Variants of an antibody Fv against the putative HNH nuclease YajD

Target, YajD (residues unprefixed): MLEHTAEAKKFYKSRAWQKCRATYIQSVFGLCERCSEPGKIVHHKKYINAQNVNDPYITLNHDNLELLCQDCHNKEHFEKYSPLREGFKFDDKGNLVEV

Starting Fv (heavy chain H: and light chain L:, each numbered sequentially): VH: QVQLVQSGAEVKKPGASVKVSCKASGYTIATYFMNWMRQAPGQGLEWMGWILPLFDLITYADKFQGRVTFTLDTSISTAYMELSRLRSDDTAVYYCARPRSGPMVLAYWGQGTLVTVSS VL: DVVMTQSPLSLPVTLGQPASISCRSSQSLLDSDGDQDLHWYLQKPGQSPQLLIYLASNRLSGVPDRFSGSGSGTDFTLKISRVEAEDVGVYYCMQNLGSRFTFGQGTKLEIK

This is the structural model for those sequences.
């Protein structure tokens, strides 16, 4: 699921998340953990949703984080939560449409 | 390498308190969850709760709420579990453990601390 | 809280024979990512618990391939294809759905 709830958006703006993210990036030297290019996005391995956004064991746990470059991050989301897996496809204009 | 080394065995009387230490090495203790478990003689494992020191976030299992306190001293990389108003059925081996990356499953355990509560 | 029930609680096995341990949970352990939040530990005599299997079926690096885990939802199994002397100890299943951990009662495996 690639949805961002109001709760998830509030979490990603929080001071707690910003501090957690910053300390994590330092711990992995700012590098993408899959390809060693410069990292860009701190990714939650178990994804954030409306049910778990208030659970710091999921949201603020360095053991649930990975620093990815943009390409590796897109690849992870596409493979795990791809619209193609959920009955969607891209049309010839690049728009997401229901199959 | 991640290593957790706990304080030595303790003998306590009913009504007293015990404070077990867990010294961590091989990682930054403040940014990782630390879990506490116990195991009474001849019995199974019980989860007592966890602490995330960076934000002073703590969860205690309901059974221990009101009697257990988790603290941490980041300057010496040491977590503490204090259990108060001890009873004979608090006799157990107490463990600290932290998760491994990915599944967040407890993979790194201390060696255990035997606490004996007897009169 | 999620209750974890193991069977059998005592498991005497002849050396070299298979062993099977069942773990049942009071509710489904399937999480929102599609993972089964069920894990297996071995506690050898006098030692701390050690992780064997995570997310129902994944062997931790260094765990022999004679150990395998399976199951989904509420019903899980750990199998040892050929029991060796070093496999003696107490086996625990554990769940961490919702970040509050509970363990099964343990299964004591002994060589008879």

All structures and binding outcomes below come from prediction, and none has been measured.

Round 1. In the variant with H:Thr31 to Arg and H:Phe55 to Val, predicted recognition of the target is far poorer than in the starting design, which remains the reference. H:Thr31 in CDR-H1 rests against His62, while H:Phe55 in CDR-H2 covers the helical residues Ala16, Lys19, Cys20 and Leu60. The variant cannot be placed reliably, and the effects of the two replacements cannot be separated.

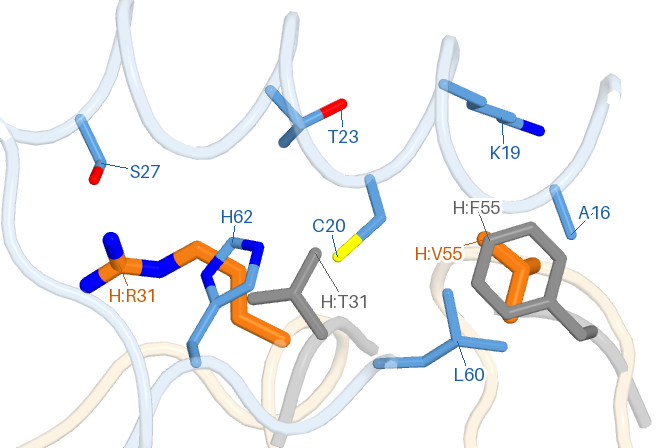
H:Thr31 to Arg and H:Phe55 to Val near Ala16, Lys19, Leu60 and His62, with old side chains gray, new ones orange and target residues blue. Throughout, dashed lines are the polar contacts of just the one model drawn; only those that persist from model to model count as bonds in the text.

Round 2. Due to H:Leu54 to Asn and H:Ser101 to Leu, the modelled interaction is undermined. In the reference, H:Leu54 in CDR-H2 touches Lys19, and H:Ser101 in CDR-H3 hydrogen bonds to Lys45 and Asp63. Losing either the nonpolar contact or the hydroxyl could matter, but no dependable complex emerges to show which.

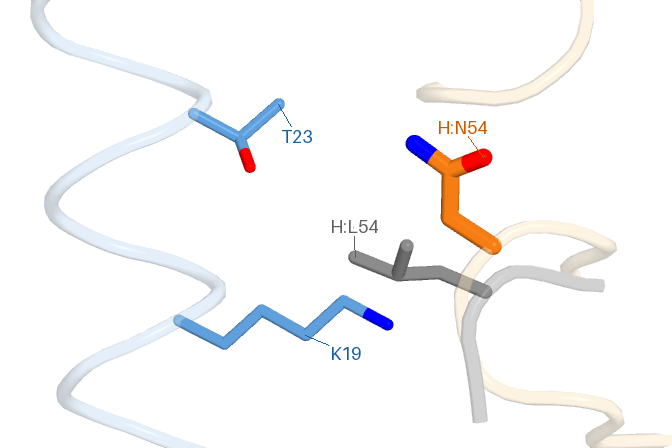
H:Leu54 to Asn beside Lys19 and Thr23.

Round 3. With H:Ser101 to Thr applied, binding is predicted to be maintained. Threonine keeps the backbone hydrogen bond to Asp63 and exchanges the Lys45 bond for further contact with Asp63. The trade appears even, and the reference keeps serine.

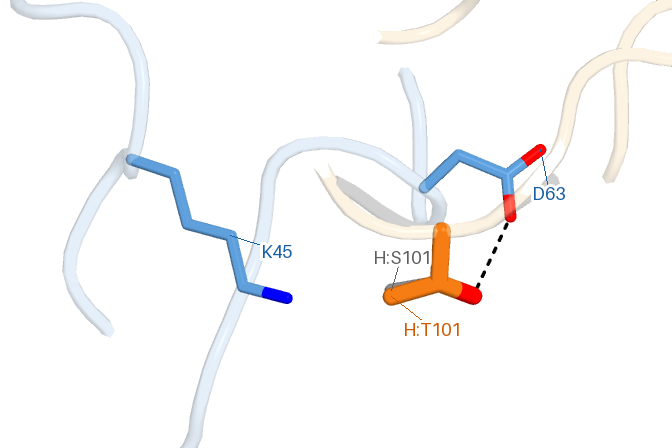
H:Ser101 to Thr beside Lys45 and Asp63.

Round 4. In the H:Met104 to Leu variant, computed recognition is better. This CDR-H3 methionine contacts Lys46, Tyr57, Asn61, Asp63 and Asn64, whereas leucine keeps only Tyr57, Asp63 and Asn64. Elsewhere, H:Asn35 gains a hydrogen bond to Tyr57, L:Asp33 settles against Tyr47, and the H:Ser101 backbone loses its bond to Asp63. The shorter, less flexible side chain may let its neighbours seat better. This variant becomes the reference.

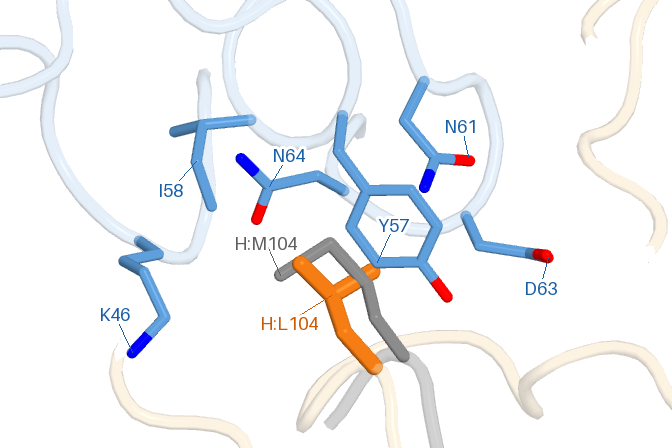
H:Met104 to Leu among Lys46, Tyr57, Asn61, Asp63 and Asn64.

Round 5. After H:Leu57 to Ile, the modelled interaction is undisturbed. Both isomers lie against Pro56 from CDR-H2, suggesting that this nonpolar contact is indifferent to where the side chain branches. The replacement is not carried forward.

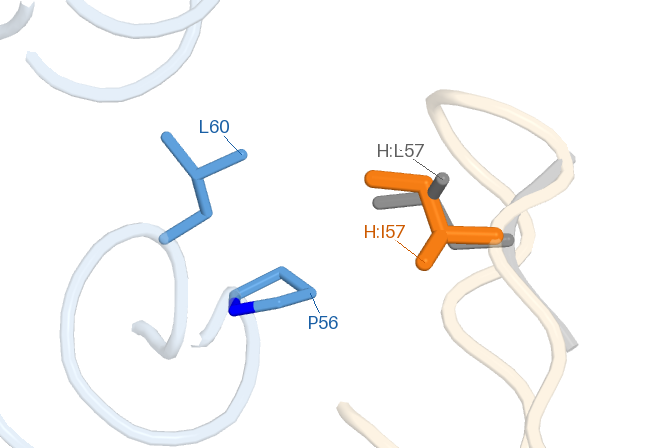
H:Leu57 to Ile beside Pro56 and Leu60.

Round 6. With H:Phe55 to Ala applied, binding is expected to be reduced. Alanine makes no stable contact where the ring spans Ala16, Lys19, Cys20 and Leu60, and the bond from H:Asn35 to Tyr57 also disappears. A methyl group is probably too small to cover this patch, and phenylalanine stays.

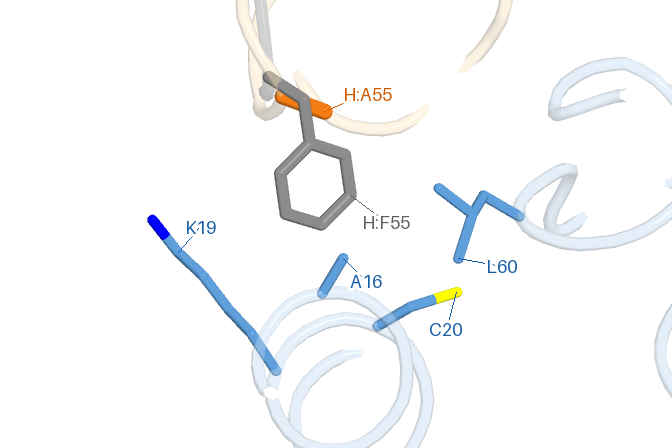
H:Phe55 to Ala facing Ala16, Lys19, Cys20 and Leu60.

Round 7. In the H:Ser101 to Lys variant, predicted recognition is better. Serine bonds to Lys45 and the Asp63 backbone. Lysine instead lies along Asp63, forms a salt bridge with Glu33, and hydrogen bonds to Tyr24 and the Leu65 backbone. Its length seems to deliver a positive charge to partners beyond the reach of serine or threonine. The replacement enters the reference.

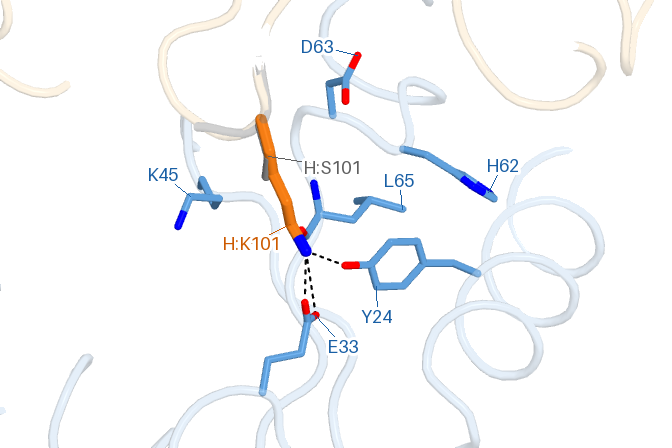
H:Ser101 to Lys among Tyr24, Glu33, Lys45, Asp63 and Leu65.

Round 8. Due to H:Phe33 to Trp and H:Leu54 to Gly, the computed interaction is severely undermined. H:Phe33 in CDR-H1 fits against Pro56, Tyr57 and Asn61, and H:Leu54 against Lys19, but the variant has no trustworthy binding geometry. The indole may crowd its site, or glycine may loosen CDR-H2. Neither cause is isolated, and both replacements are dropped.

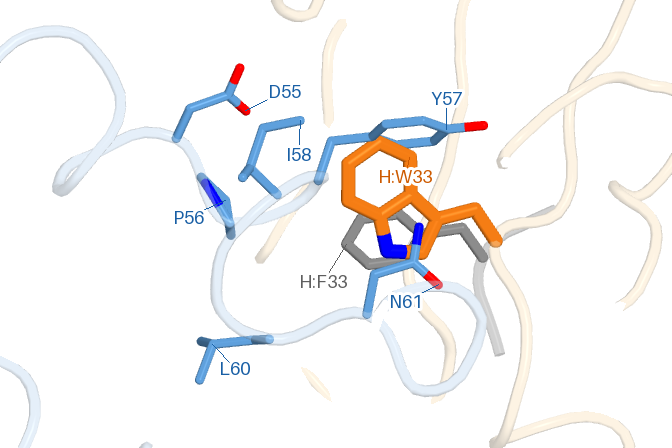
H:Phe33 to Trp, superposed on the earlier design's pose, near Pro56, Tyr57 and Asn61.

Round 9. With H:Thr31 to Arg applied alone, predicted binding is reduced. Threonine both touches and hydrogen bonds to His62. Arginine bonds to the Thr23 backbone instead, and H:Leu54 loses contact with Lys19. The new bond apparently does not repay these losses, so threonine is retained.

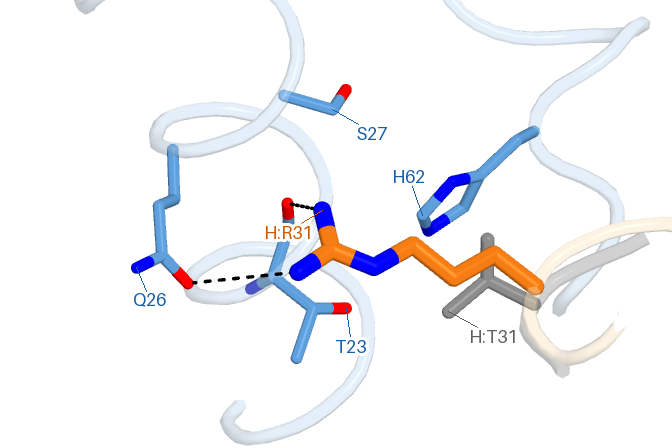
H:Thr31 to Arg near Thr23, Gln26, Ser27 and His62.

Round 10. In the H:Phe33 to Ser variant, modelled recognition is far poorer. No reliable complex is obtained once the ring that meets Pro56, Tyr57 and Asn61 is removed. Proline and tyrosine pair well with aromatic faces, which a small polar side chain probably cannot imitate. The reference stands.

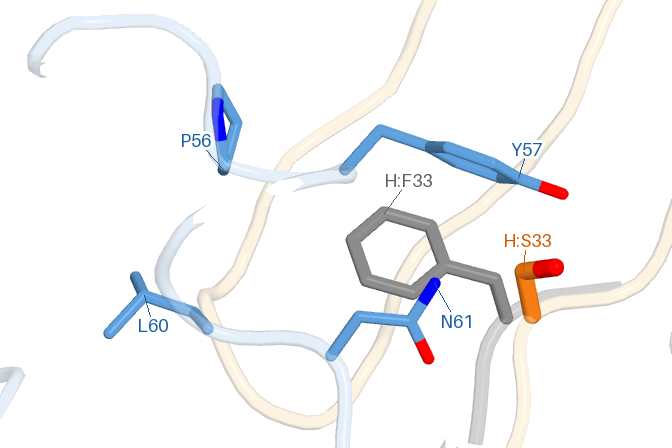
H:Phe33 to Ser, superposed on the earlier design's pose, near Pro56, Tyr57 and Asn61.

Round 11. Due to H:Arg98 to Gly, the predicted interaction is severely undermined. This CDR-H3 arginine forms a salt bridge with Asp63, and without it the position of the Fv is uncertain. Glycine removes the charge and may also make the loop too mobile. Arginine is kept.

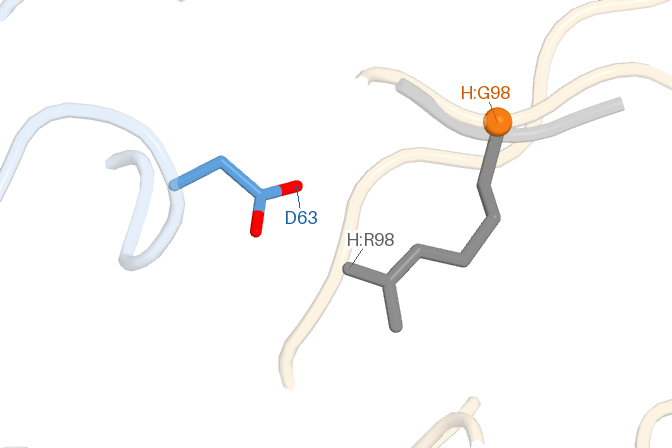
H:Arg98 to Gly beside Asp63.

Round 12. With H:Leu57 to Val and L:Asp33 to Leu applied, binding is expected to be maintained. Valine still meets Pro56. In CDR-L1, leucine preserves contact with Lys46 and Tyr47 but loses the hydrogen bond to the Tyr47 backbone, while L:Ser32 gains contact with Gln51. Both sites appear tolerant, although opposing effects could cancel. Neither replacement is adopted.

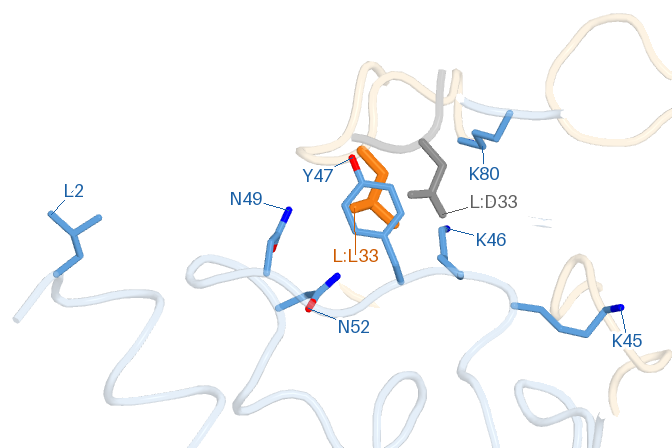
L:Asp33 to Leu near Lys46, Tyr47 and Asn49.

Round 13. In the H:Leu104 to Phe variant, computed recognition is far poorer. Phenylalanine retains Tyr57, Asp63 and Asn64 and adds Lys46 and Ile58, so the contacts do not explain the result. The ring may be too bulky to sit comfortably here, and leucine stays.

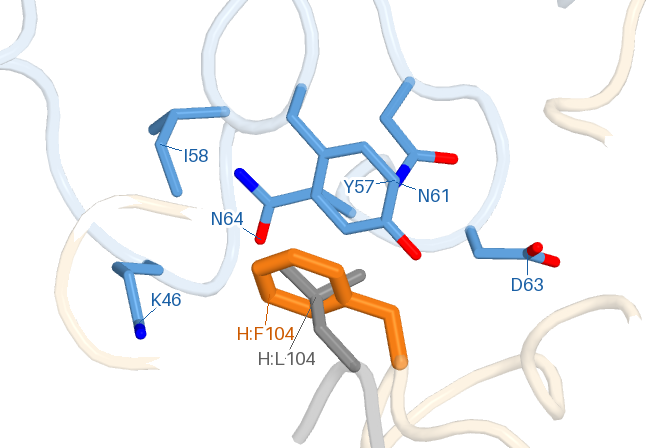
H:Leu104 to Phe among Lys46, Tyr57, Ile58, Asp63 and Asn64.

Round 14. Due to H:Phe55 to Trp, the modelled interaction is undermined. Tryptophan keeps Ala16 and Lys19 but gives up Cys20 and Leu60. Packing also lapses between H:Leu54 and Lys19, and between L:Asp33 and Lys46. Since alanine also fares worse, the patch seems suited to the size and shape of phenylalanine, which remains.

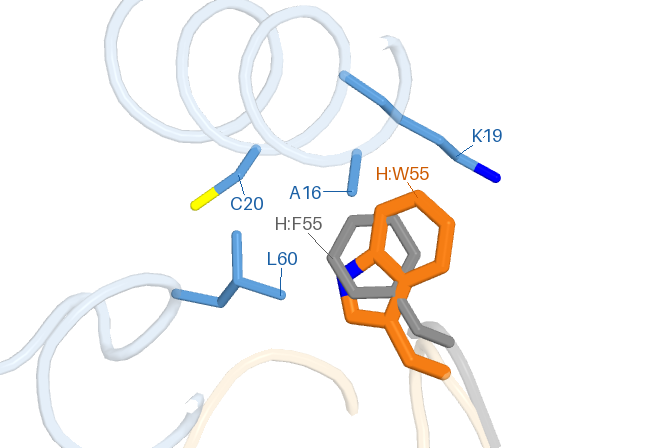
H:Phe55 to Trp facing Ala16, Lys19, Cys20 and Leu60.

Round 15. With L:Asp37 to Leu applied, predicted binding is enhanced. This CDR-L1 aspartate forms a salt bridge with Lys46, which leucine only grazes. However, L:Asp33 exchanges its packing against Lys46 and Tyr47 for a salt bridge to Lys46, and L:Asp35 gains another. Removing one carboxylate from a crowded acidic loop may let the others engage the lysine more favorably. This variant becomes the reference.

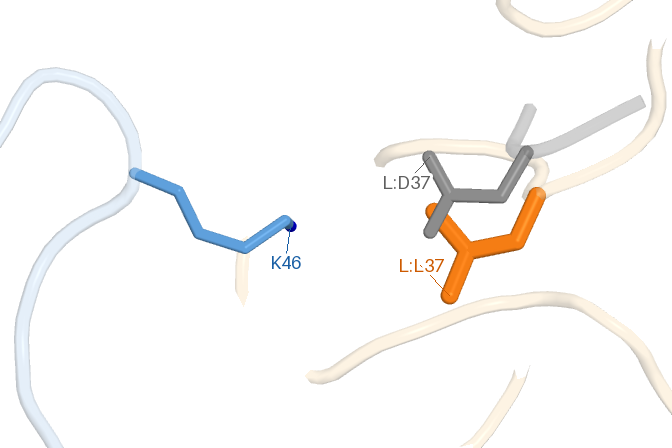
L:Asp37 to Leu beside Lys46.

Round 16. In the H:Leu104 to Lys variant, predicted recognition is far poorer. Leucine now lies against Asp63 and Asn64, whereas lysine yields no credible complex. Despite the nearby aspartate, a charge may be too costly to bury at this position. The reference is unchanged.

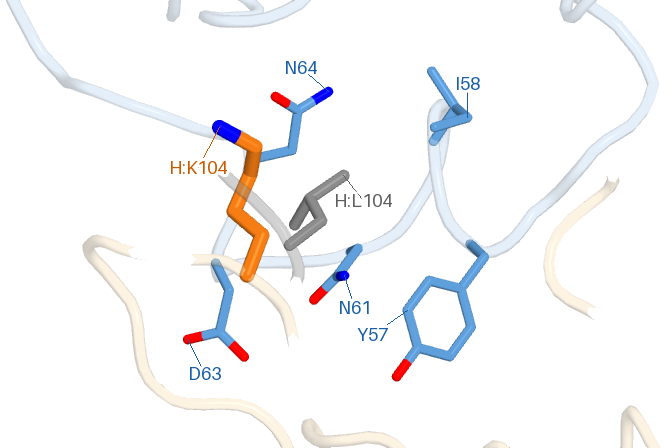
H:Leu104 to Lys near Tyr57, Asp63 and Asn64.

Round 17. Due to H:Gly102 to Gln, the computed interaction is undermined. Glycine joins CDR-H3 to Asp63 through a hydrogen bond between the two backbones. Glutamine loses this bond and touches Lys45, while L:Asp33 loses its bond to the Tyr47 backbone. The added side chain probably hinders close approach of the loop, and glycine is retained.

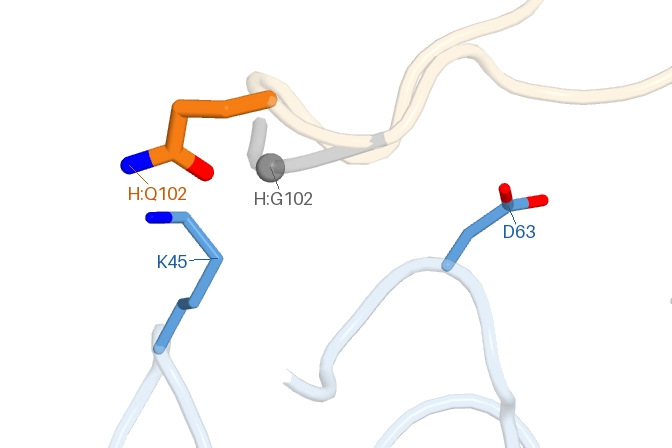
H:Gly102 to Gln beside Lys45 and Asp63.

Round 18. With H:Tyr32 to His and L:Gly98 to Arg applied, binding is predicted to be enhanced. In CDR-H1, histidine keeps the tyrosine's contact with His62 but not with Asp63. In CDR-L3, arginine, like glycine, scarcely reaches Asp55. Hydrogen bonds from H:Thr31 to His62 and from L:Asp33 to the Tyr47 backbone are lost. These contacts do not account for the gain, and neither replacement can be credited alone. Both are carried forward.

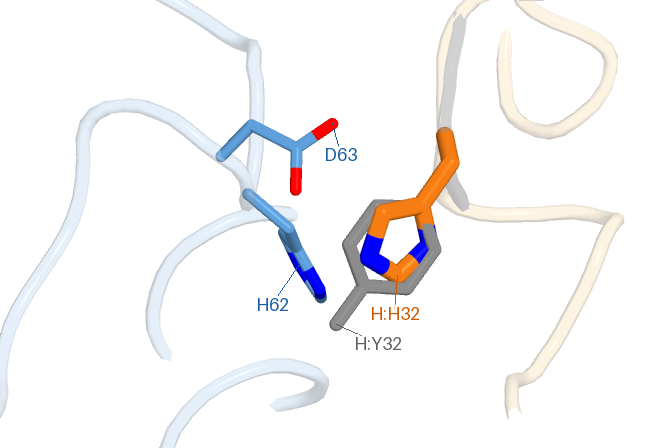
H:Tyr32 to His beside His62 and Asp63.

The best design in the series is that of round 18, which is predicted to bind far better than the start and has a confidently modelled interface. It carries H:Tyr32 to His, H:Ser101 to Lys, H:Met104 to Leu, L:Asp37 to Leu and L:Gly98 to Arg.

Final Fv: VH: QVQLVQSGAEVKKPGASVKVSCKASGYTIATHFMNWMRQAPGQGLEWMGWILPLFDLITYADKFQGRVTFTLDTSISTAYMELSRLRSDDTAVYYCARPRKGPLVLAYWGQGTLVTVSS VL: DVVMTQSPLSLPVTLGQPASISCRSSQSLLDSDGDQLLHWYLQKPGQSPQLLIYLASNRLSGVPDRFSGSGSGTDFTLKISRVEAEDVGVYYCMQNLRSRFTFGQGTKLEIK

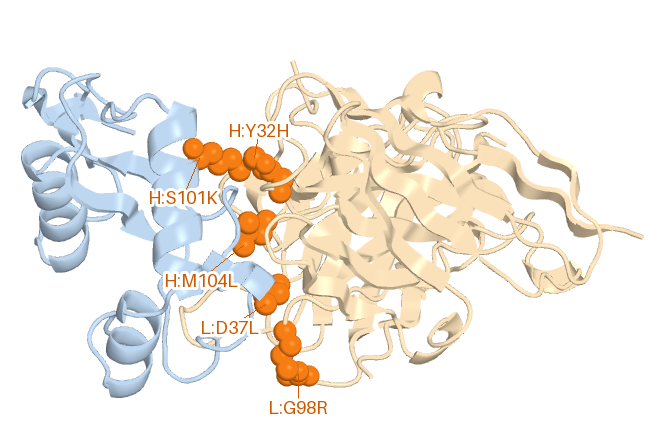
The final complex, with the target pale blue, the binder pale orange and side chains that differ from the start as orange spheres.

Against the helices of YajD, the predictions favor phenylalanine at two positions: H:33, facing Pro56 and Tyr57, and H:55, covering Ala16, Lys19, Cys20 and Leu60. Around the Asp63 loop, they favor arginine at H:98 for a salt bridge, glycine at H:102 for backbone pairing, a compact aliphatic residue at H:104, and a long cationic side chain at H:101 that reaches Glu33. Lys46 is best met by aspartates at L:31, L:33 and L:35, with leucine at L:37. H:His32 and L:Arg98 are supported only as a pair, and H:57 appears to accept leucine, isoleucine or valine.

The predictions disfavor removing either phenyl ring or the H:98 arginine, enlarging H:55 to tryptophan, placing a ring or a positive charge at H:104, and introducing long side chains at H:31 or H:102. Across the series, fit and charge placement appear to matter more than how many target residues a side chain touches.